# Mutating an antibody against a Microcystis head-tail joining protein

The target, a head-tail joining protein from Microcystis, or possibly one domain of it: MLNENLDTFLDLDHFAVTATLGNVAVKVIFDDTFAAFELGAEGRSITAFGKSSDLINVSHGDGIEVNGIDYVVVGVQPQGDGAFTLLILKQQ

The starting antibody Fv: VH: EVQLQQSGPELVKPGASVKISCKASGYSFNYYFMNWVKQSHGKNLEWIGLIFPYNGKTRYNQKFKGKATLTVDKSSRTAYMELLSLTSEDSAVYYCARSDPFESGFDVWGAGTTVTVSS VL: DIQMTQTTSSLSASLGDRVTISCRASQDIDDNLHWYQQKPDGTVNLLIFYADRLQSGVPSRFSGSGSGTDYSLTISNLEQEDIATYFCQQLYSLPYTFGGGTKLEIK

The two are predicted to dock like this:
Amino acid sequence: MLNENLDTFLDLDHFAVTATLGNVAVKVIFDDTFAAFELGAEGRSITAFGKSSDLINVSHGDGIEVNGIDYVVVGVQPQGDGAFTLLILKQQ
Amino acid sequence: EVQLQQSGPELVKPGASVKISCKASGYSFNYYFMNWVKQSHGKNLEWIGLIFPYNGKTRYNQKFKGKATLTVDKSSRTAYMELLSLTSEDSAVYYCARSDPFESGFDVWGAGTTVTVSS
Amino acid sequence: DIQMTQTTSSLSASLGDRVTISCRASQDIDDNLHWYQQKPDGTVNLLIFYADRLQSGVPSRFSGSGSGTDYSLTISNLEQEDIATYFCQQLYSLPYTFGGGTKLEIK
């Protein structure tokens, strides 16, 4: 118990987390601090960054669960050379 | 071709700091982790930390917090590591290494930068 | 921290031999185990990722196996260029950690 709490408190065990898209688990880099850190209304959003091959079927309006919290996809943006996809999220 | 070009060897005095560089080419720099690894006495490998250039976020091995600082310059596609308050224990070869953010191993390594701390 | 142990620090073999290098994790790492080759000149190459997947461009005489806490790298039909030190690494949890290395020498 204590050692498990220390790992959670001190640092993440993994940089990427498992998210659930419908019935499918995918690995994403989840970031809700961009929304809190960037205070302008434009471009301030909760994001999930993942492999395009894992996110190929994701559309605006789809649900995604991360860390036990439900979000809706409000944007889908290819990144770099198209190998990665940025999902813009809004909490339900 | 994916390449990581590290800066040249450093000879420094105890108590000083050093900043070493790792210039990336041939891939989308922002979207892969840049890791740093210390090799002591030509043998032991220790992971120092990583930086994700896309958002500038870092993760450090707790052992190196306060010793190492990781930064990037996205416009020059260059990662940096600064080592502070150098002692003889910091004499080592330091590598940069790229990894896929979704845990596919360190697939491209720099040639290493030798740091020698001597009085 | 997850400790990675390579109990054999050096190993001597003949050309054409088959060798196996072992790596043990202090806890289950769910196949998040990777193998690296460090040549005498310091060049480091990824050989195997996720326990048993061969990196592109690596000869098929290299293979990985294992699960849970116990992993192995096998090199069949040893060649002169296989003179190197071999390291295992876990990427299961932070901090990422390496084994102590196994130096391979050809008789």

The target site combined strands and loops. The strands supplied a hydrophobic patch of I29, F49 and F84, with charged K27, D31 and K51 nearby, and a loop from D11 to A16 carried H14 and F15.

All structures and outcomes here were computed, with no input from binding experiments. Residues are numbered sequentially along each chain, without an antibody numbering scheme. Each variant was built on and compared with the reference, the best design up to that point.

## 1. Heavy-chain K57R

In CDR-H2, K57 lay against target F15 and formed a salt bridge with target D31. Arginine was predicted to leave binding essentially unchanged, and the starting design remained the reference. R57 lost the F15 contact but kept the salt bridge, as suits a swap that preserves positive charge.

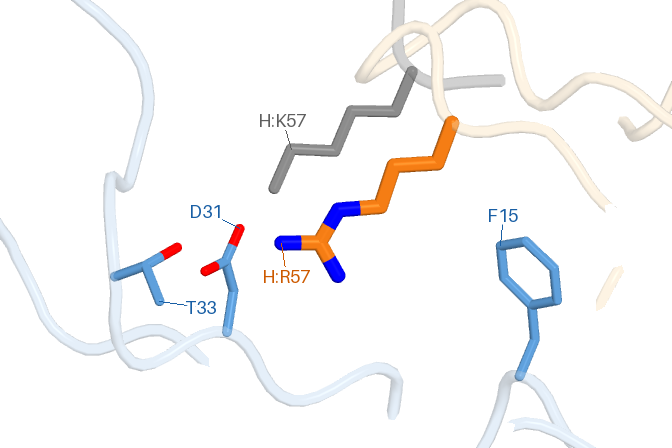
Heavy-chain K57R with target F15, D31 and T33, showing the old side chain in gray, the new one in orange and target residues in blue. Only one of the repeated predictions is pictured each time, with dashes for its possible hydrogen bonds; the text counts only contacts that most of the models share.

## 2. Heavy-chain Y32N/F102Y

Y32 in CDR-H1 touched target F84, while F102 in CDR-H3 nestled among target A16, K27, V28, I29, F49, G50, K51 and F84. The pair was predicted to impair binding severely and was discarded. No reliable pose emerged. Losing the ring at 32 or forcing a hydroxyl into snug surroundings at 102 could each have been responsible.

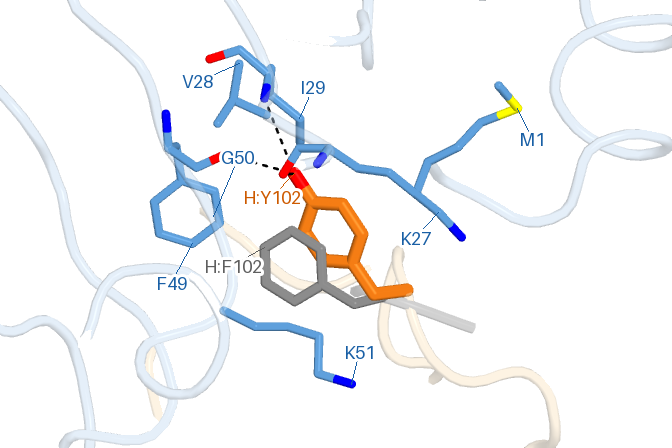
Heavy-chain F102Y among target K27, V28, I29, F49, G50 and K51.

## 3. Heavy-chain Y31N with light-chain S93Y

Heavy-chain Y31 in CDR-H1 contacted target F49, Q79, G80 and F84 and hydrogen-bonded to Q79. Light-chain S93 in CDR-L3 had no lasting contact. Predicted binding stayed about level, so the reference stood.

In a shifted pose, heavy-chain N31 retained target F49 and F84, heavy-chain D100 reached F84, and light-chain Y93 found no steady partner. The hydrogen bond to Q79 thus appeared dispensable.

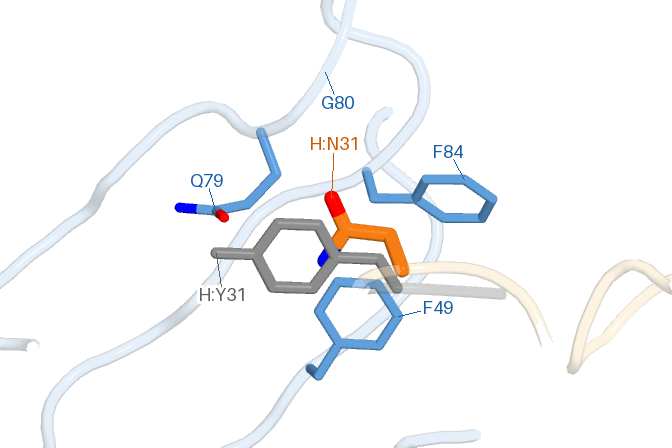
Heavy-chain Y31N with target F49, Q79, G80 and F84, the old binder laid onto the new pose.

## 4. Heavy-chain F33Y

F33 in CDR-H1 rested on target F15 and I29. Adding a hydroxyl made no appreciable difference to predicted binding, and the mutation was not kept. Y33 lost I29 but held F15, suggesting that either aromatic ring could serve here.

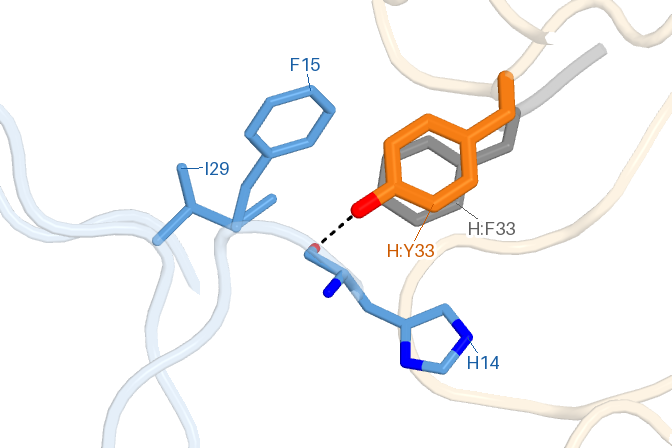
Heavy-chain F33Y beside target H14, F15 and I29.

## 5. Heavy-chain Y31P/Y54R

Y31 contacted target F49, Q79, G80 and F84, whereas Y54 in CDR-H2 only grazed target F34, Q79 and L86. This variant was predicted to improve binding and became the reference.

P31 sat against target F49 and F84 without the Q79 hydrogen bond, R54 leaned on F49, and heavy-chain D100 gained contact with F84. Proline may have steadied its loop, and arginine can lie well against an aromatic ring, but their contributions could not be separated.

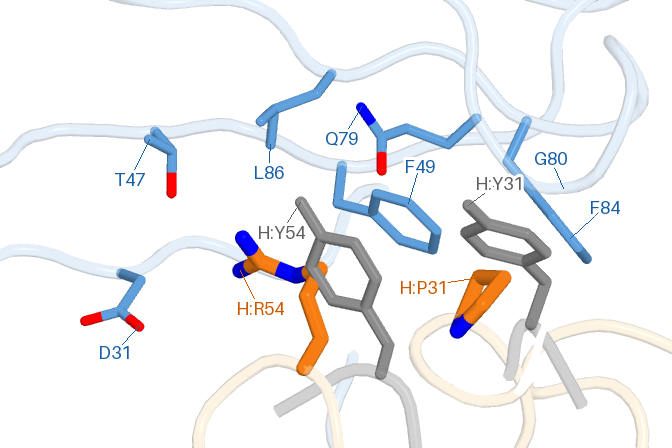
Heavy-chain Y31P/Y54R with target D31, F49, Q79, F84 and L86.

## 6. Heavy-chain K57R/D100E

K57 still touched target F15 and paired with target D31, and D100 in CDR-H3 now touched target F84. Together the mutations were predicted to improve binding, and both were carried forward.

R57 kept F15 and formed salt bridges with both target D11 and D31, while E100 stayed on F84. Heavy-chain N55 gained a hydrogen bond to target D31, heavy-chain P101 reached target F49 and heavy-chain F102 reached target A16, although heavy-chain P31 lost F84. Arginine's broad charged group may have suited the paired aspartates. However, K57R alone had been neutral in the starting design, so the gain may have depended on E100 or the earlier mutations.

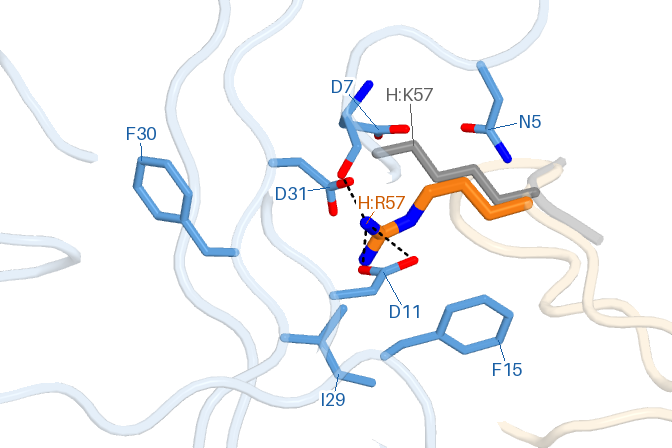
Heavy-chain K57R with target D11, F15 and D31.

## 7. Heavy-chain G105Y

G105 in CDR-H3 had no stable contact with the target. Tyrosine here was predicted to improve binding, making this variant the reference.

Y105 had no stable contact either, but heavy-chain L50 and R59 and light-chain L94 all gained contact with target H14. The effect was probably indirect: replacing a flexible glycine with a bulky ring may have settled CDR-H3 or adjusted how the two chains met.

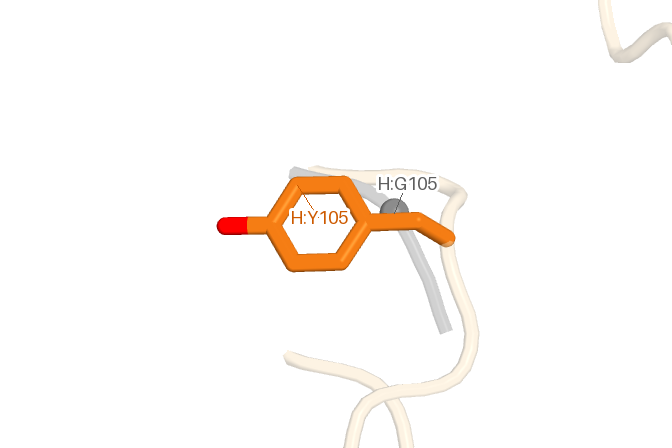
Heavy-chain G105Y, with no target residue close enough to be drawn.

## 8. Heavy-chain Y32I/P101A

Y32 lay against target G80 and F84, and P101 in CDR-H3 against target F49 and F84. The combination was predicted to impair binding greatly, leaving the reference in place. The complex could not be modelled with confidence. Both mutations removed a ring from beside F84, and either could have undermined the fit.

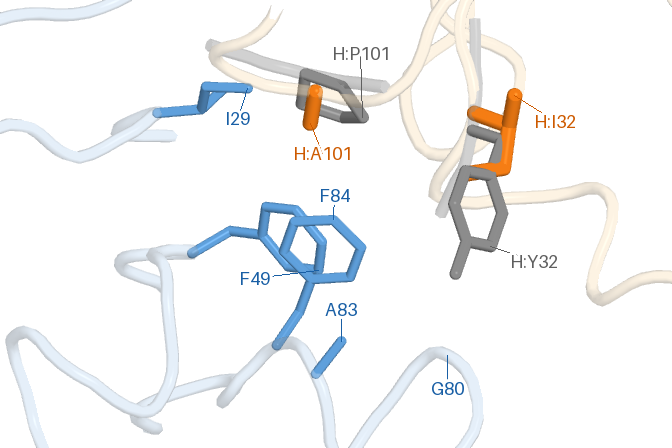
Heavy-chain Y32I/P101A with target I29, F49, G80 and F84.

## 9. Heavy-chain E100L/P101Q

E100 touched target F84, and its neighbour P101 touched target F49 and F84. Changing both was predicted to impair binding sharply, and neither was kept. Again there was no trustworthy pose. Glutamine lacks proline's backbone constraint and is more polar, which may have suited the aromatic patch poorly, though leucine could also have contributed.

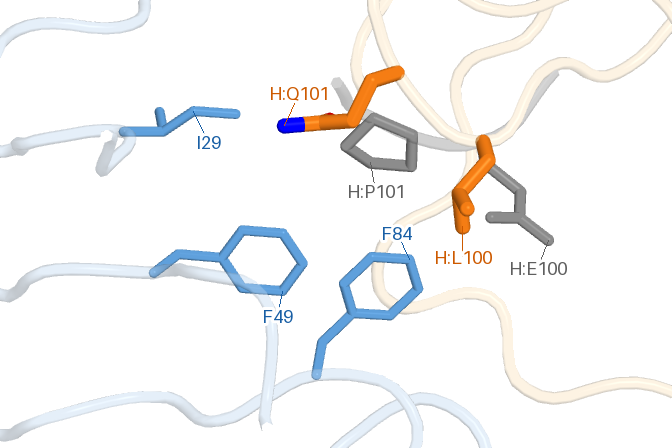
Heavy-chain E100L/P101Q with target I29, F49 and F84, the variant laid onto the earlier design's pose.

## 10. Light-chain R53K

R53 in CDR-L2 made no persistent target contact. With lysine, predicted binding was about the same, and the reference was retained. K53 also had no steady partner, so a conservative swap here probably had little to disturb.

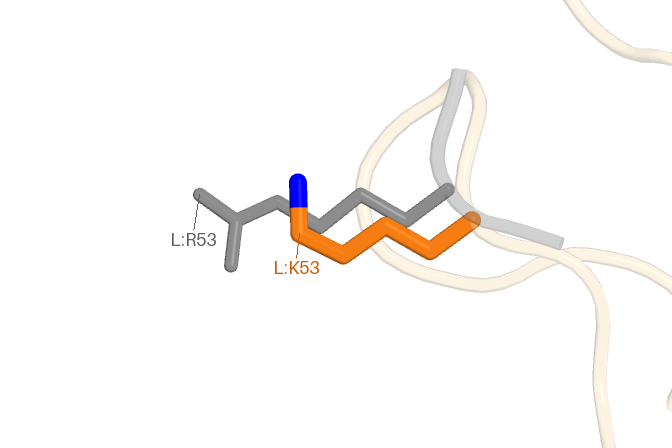
Light-chain R53K, with no target residue near enough to be drawn.

## 11. Heavy-chain F33M

F33 now contacted target H14, F15 and I29. Methionine was predicted to impair binding and was set aside.

M33 kept H14 and F15 but lost I29. Heavy-chain F52 also lost target F15, while heavy-chain R59 and light-chain L94 lost target H14. Since tyrosine had given up I29 without penalty in variant 4, the likelier cause was the missing flat ring, which may have supported the surrounding contacts.

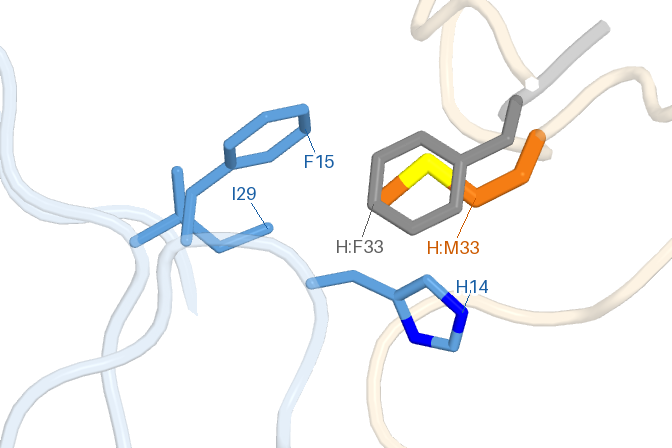
Heavy-chain F33M beside target H14, F15 and I29.

## 12. Light-chain Y96G

Y96 in CDR-L3 lay against target H14 and hydrogen-bonded to it. Removing the side chain was predicted to have little effect on binding, and the reference stayed. G96 made no steady contact. Evidently a modelled hydrogen bond need not add much, perhaps because water can satisfy the same groups.

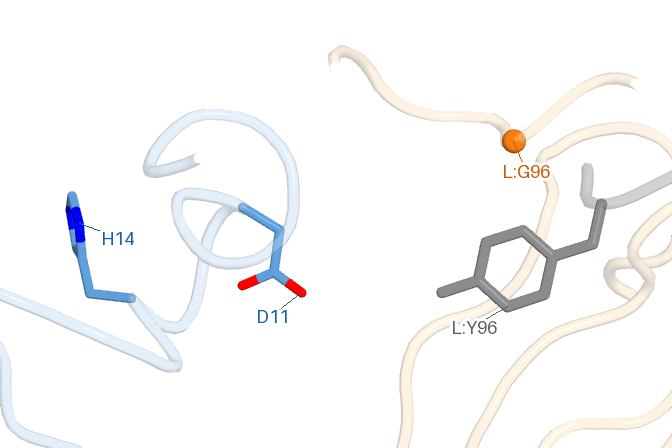
Light-chain Y96G with target D11 and H14.

## 13. Heavy-chain F33L/F102I

F33 touched target H14, F15 and I29, and F102 touched target A16, K27, V28, I29, F49, G50 and K51. These aliphatic replacements were predicted to impair binding substantially and were dropped.

The pose moved, with L33 keeping only F15 and I102 losing A16 and F49. Heavy-chain L50 left target H14, and heavy-chain R54 and N55 lost their salt bridge and hydrogen bond, respectively, to target D31. New hydrogen bonds from heavy-chain R59 and the light-chain Y92 and L94 backbones to target D13 or H14 did not compensate. Hydrophobicity without the ring shape seemed insufficient at one or both positions.

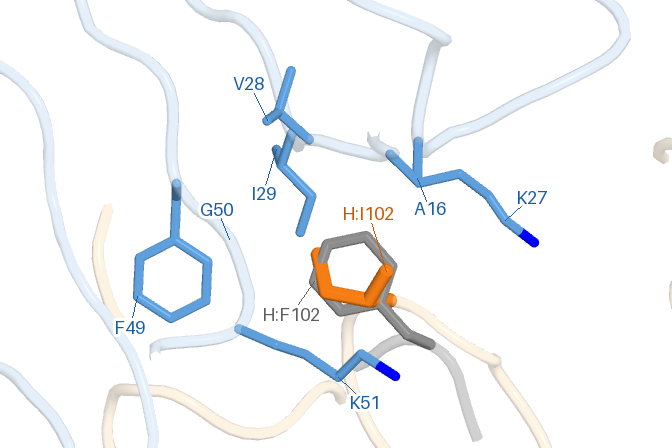
Heavy-chain F102I among target A16, K27, V28, I29, F49, G50 and K51.

## 14. Heavy-chain P101G

P101 rested against target F49 and F84. Glycine alone was predicted to impair binding severely, so proline stayed. No dependable pose was found. This variant isolated position 101, and suggested that proline supplied both a compact nonpolar surface and a rigid backbone for placing heavy-chain F102.

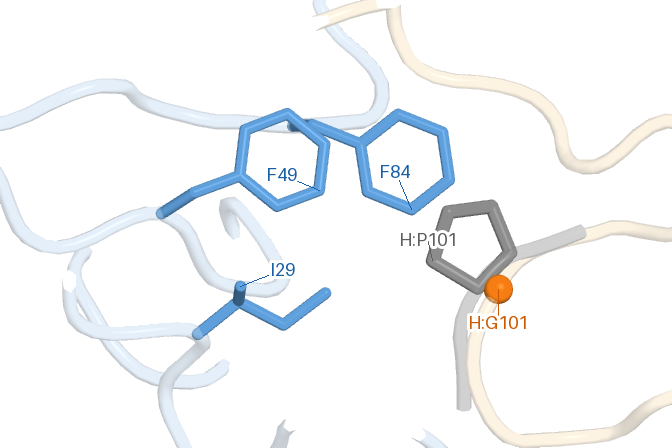
Heavy-chain P101G with target I29, F49 and F84, the variant laid onto the earlier design's pose.

## 15. Heavy-chain T58L with light-chain N32Y

Heavy-chain T58 in CDR-H2 brushed target F15, and light-chain N32 in CDR-L1 brushed target L12. Predicted binding hardly moved, and neither mutation was adopted. Heavy-chain L58 remained marginal, while light-chain Y32 settled against target L10 and L12. That added contact may have been too peripheral to matter.

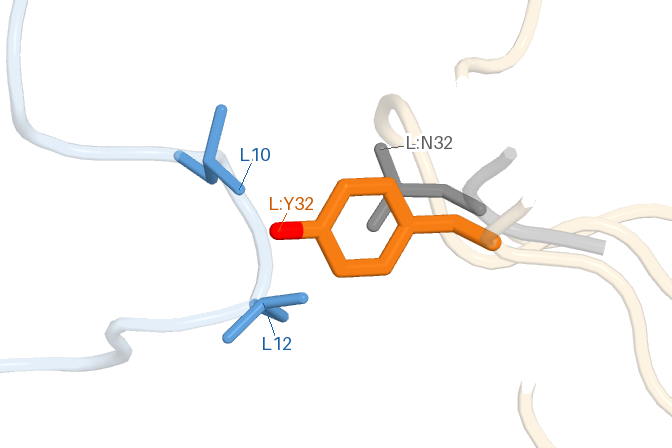
Light-chain N32Y beside target L10 and L12.

## 16. Heavy-chain L50E/P101M

L50 in CDR-H2 contacted target H14 and F15, and P101 contacted target F49 and F84. This pair was predicted to impair binding greatly and was not carried forward. The pose was too uncertain to interpret. A charge beside F15 may have been costly, but losing proline could have sufficed, as in variant 14.

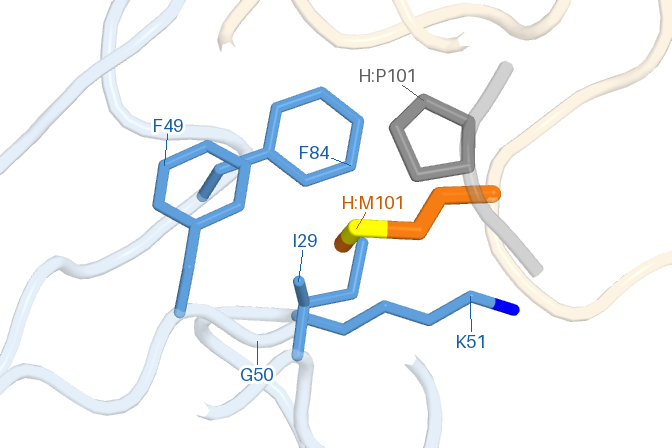
Heavy-chain P101M with target I29, F49, G50, K51 and F84.

## 17. Light-chain S93A

S93 had no sustained target contact. Alanine was predicted to leave binding much as it was, and the reference held. A93 made no steady contact either, consistent with a position that contributed little.

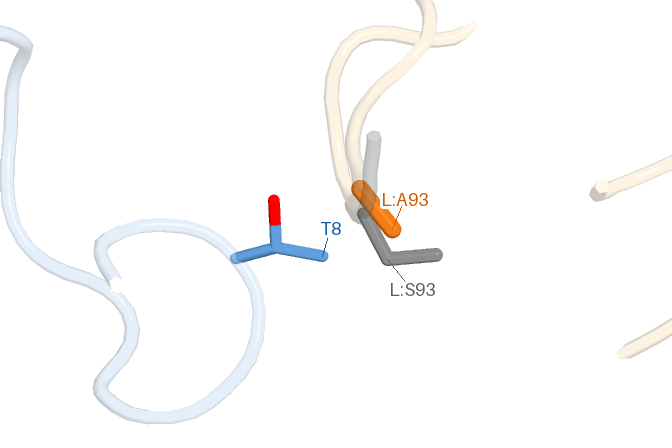
Light-chain S93A with target T8.

## What the predictions favor against this target

The best design was variant 7, carrying heavy-chain Y31P/Y54R/K57R/D100E/G105Y and an unchanged light chain. It had a confidently modelled interface and was predicted to improve binding greatly over the start.

Its sequence: VH: EVQLQQSGPELVKPGASVKISCKASGYSFNPYFMNWVKQSHGKNLEWIGLIFPRNGRTRYNQKFKGKATLTVDKSSRTAYMELLSLTSEDSAVYYCARSEPFESYFDVWGAGTTVTVSS VL: DIQMTQTTSSLSASLGDRVTISCRASQDIDDNLHWYQQKPDGTVNLLIFYADRLQSGVPSRFSGSGSGTDYSLTISNLEQEDIATYFCQQLYSLPYTFGGGTKLEIK

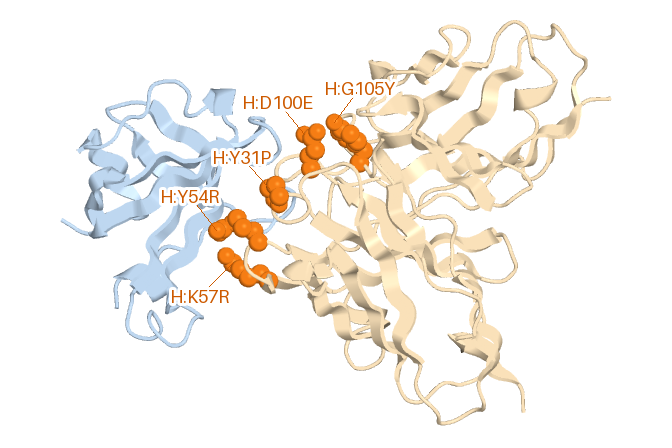
The whole final complex, with the target in pale blue, the binder in pale orange and side chains that differ from the start as orange spheres.

The predictions favored heavy-chain rings against the target's hydrophobic surface: proline at 101 against target F49 and F84, and an aromatic at 33 against target F15. Heavy-chain F102, reaching across target K27 to I29 and F49 to K51, and heavy-chain Y32, on target G80 and F84, also looked worth preserving, although neither was mutated alone. Heavy-chain L50 and F52 completed the nonpolar cover of target F15.

Around this core, the favored design had complementary polar groups. Heavy-chain R54, N55 and R57 converged on target D31, heavy-chain E103 paired with target K51, and heavy-chain R59 hydrogen-bonded to target H14. Heavy-chain P31 and E100 came with predicted gains, though only in combinations, while tyrosine at heavy-chain 105 appeared to help indirectly. The tested light-chain positions mattered little.

The predictions argued most clearly against replacing heavy-chain P101 or removing the aromatic ring at heavy-chain 33, and more tentatively against altering heavy-chain Y32 or F102.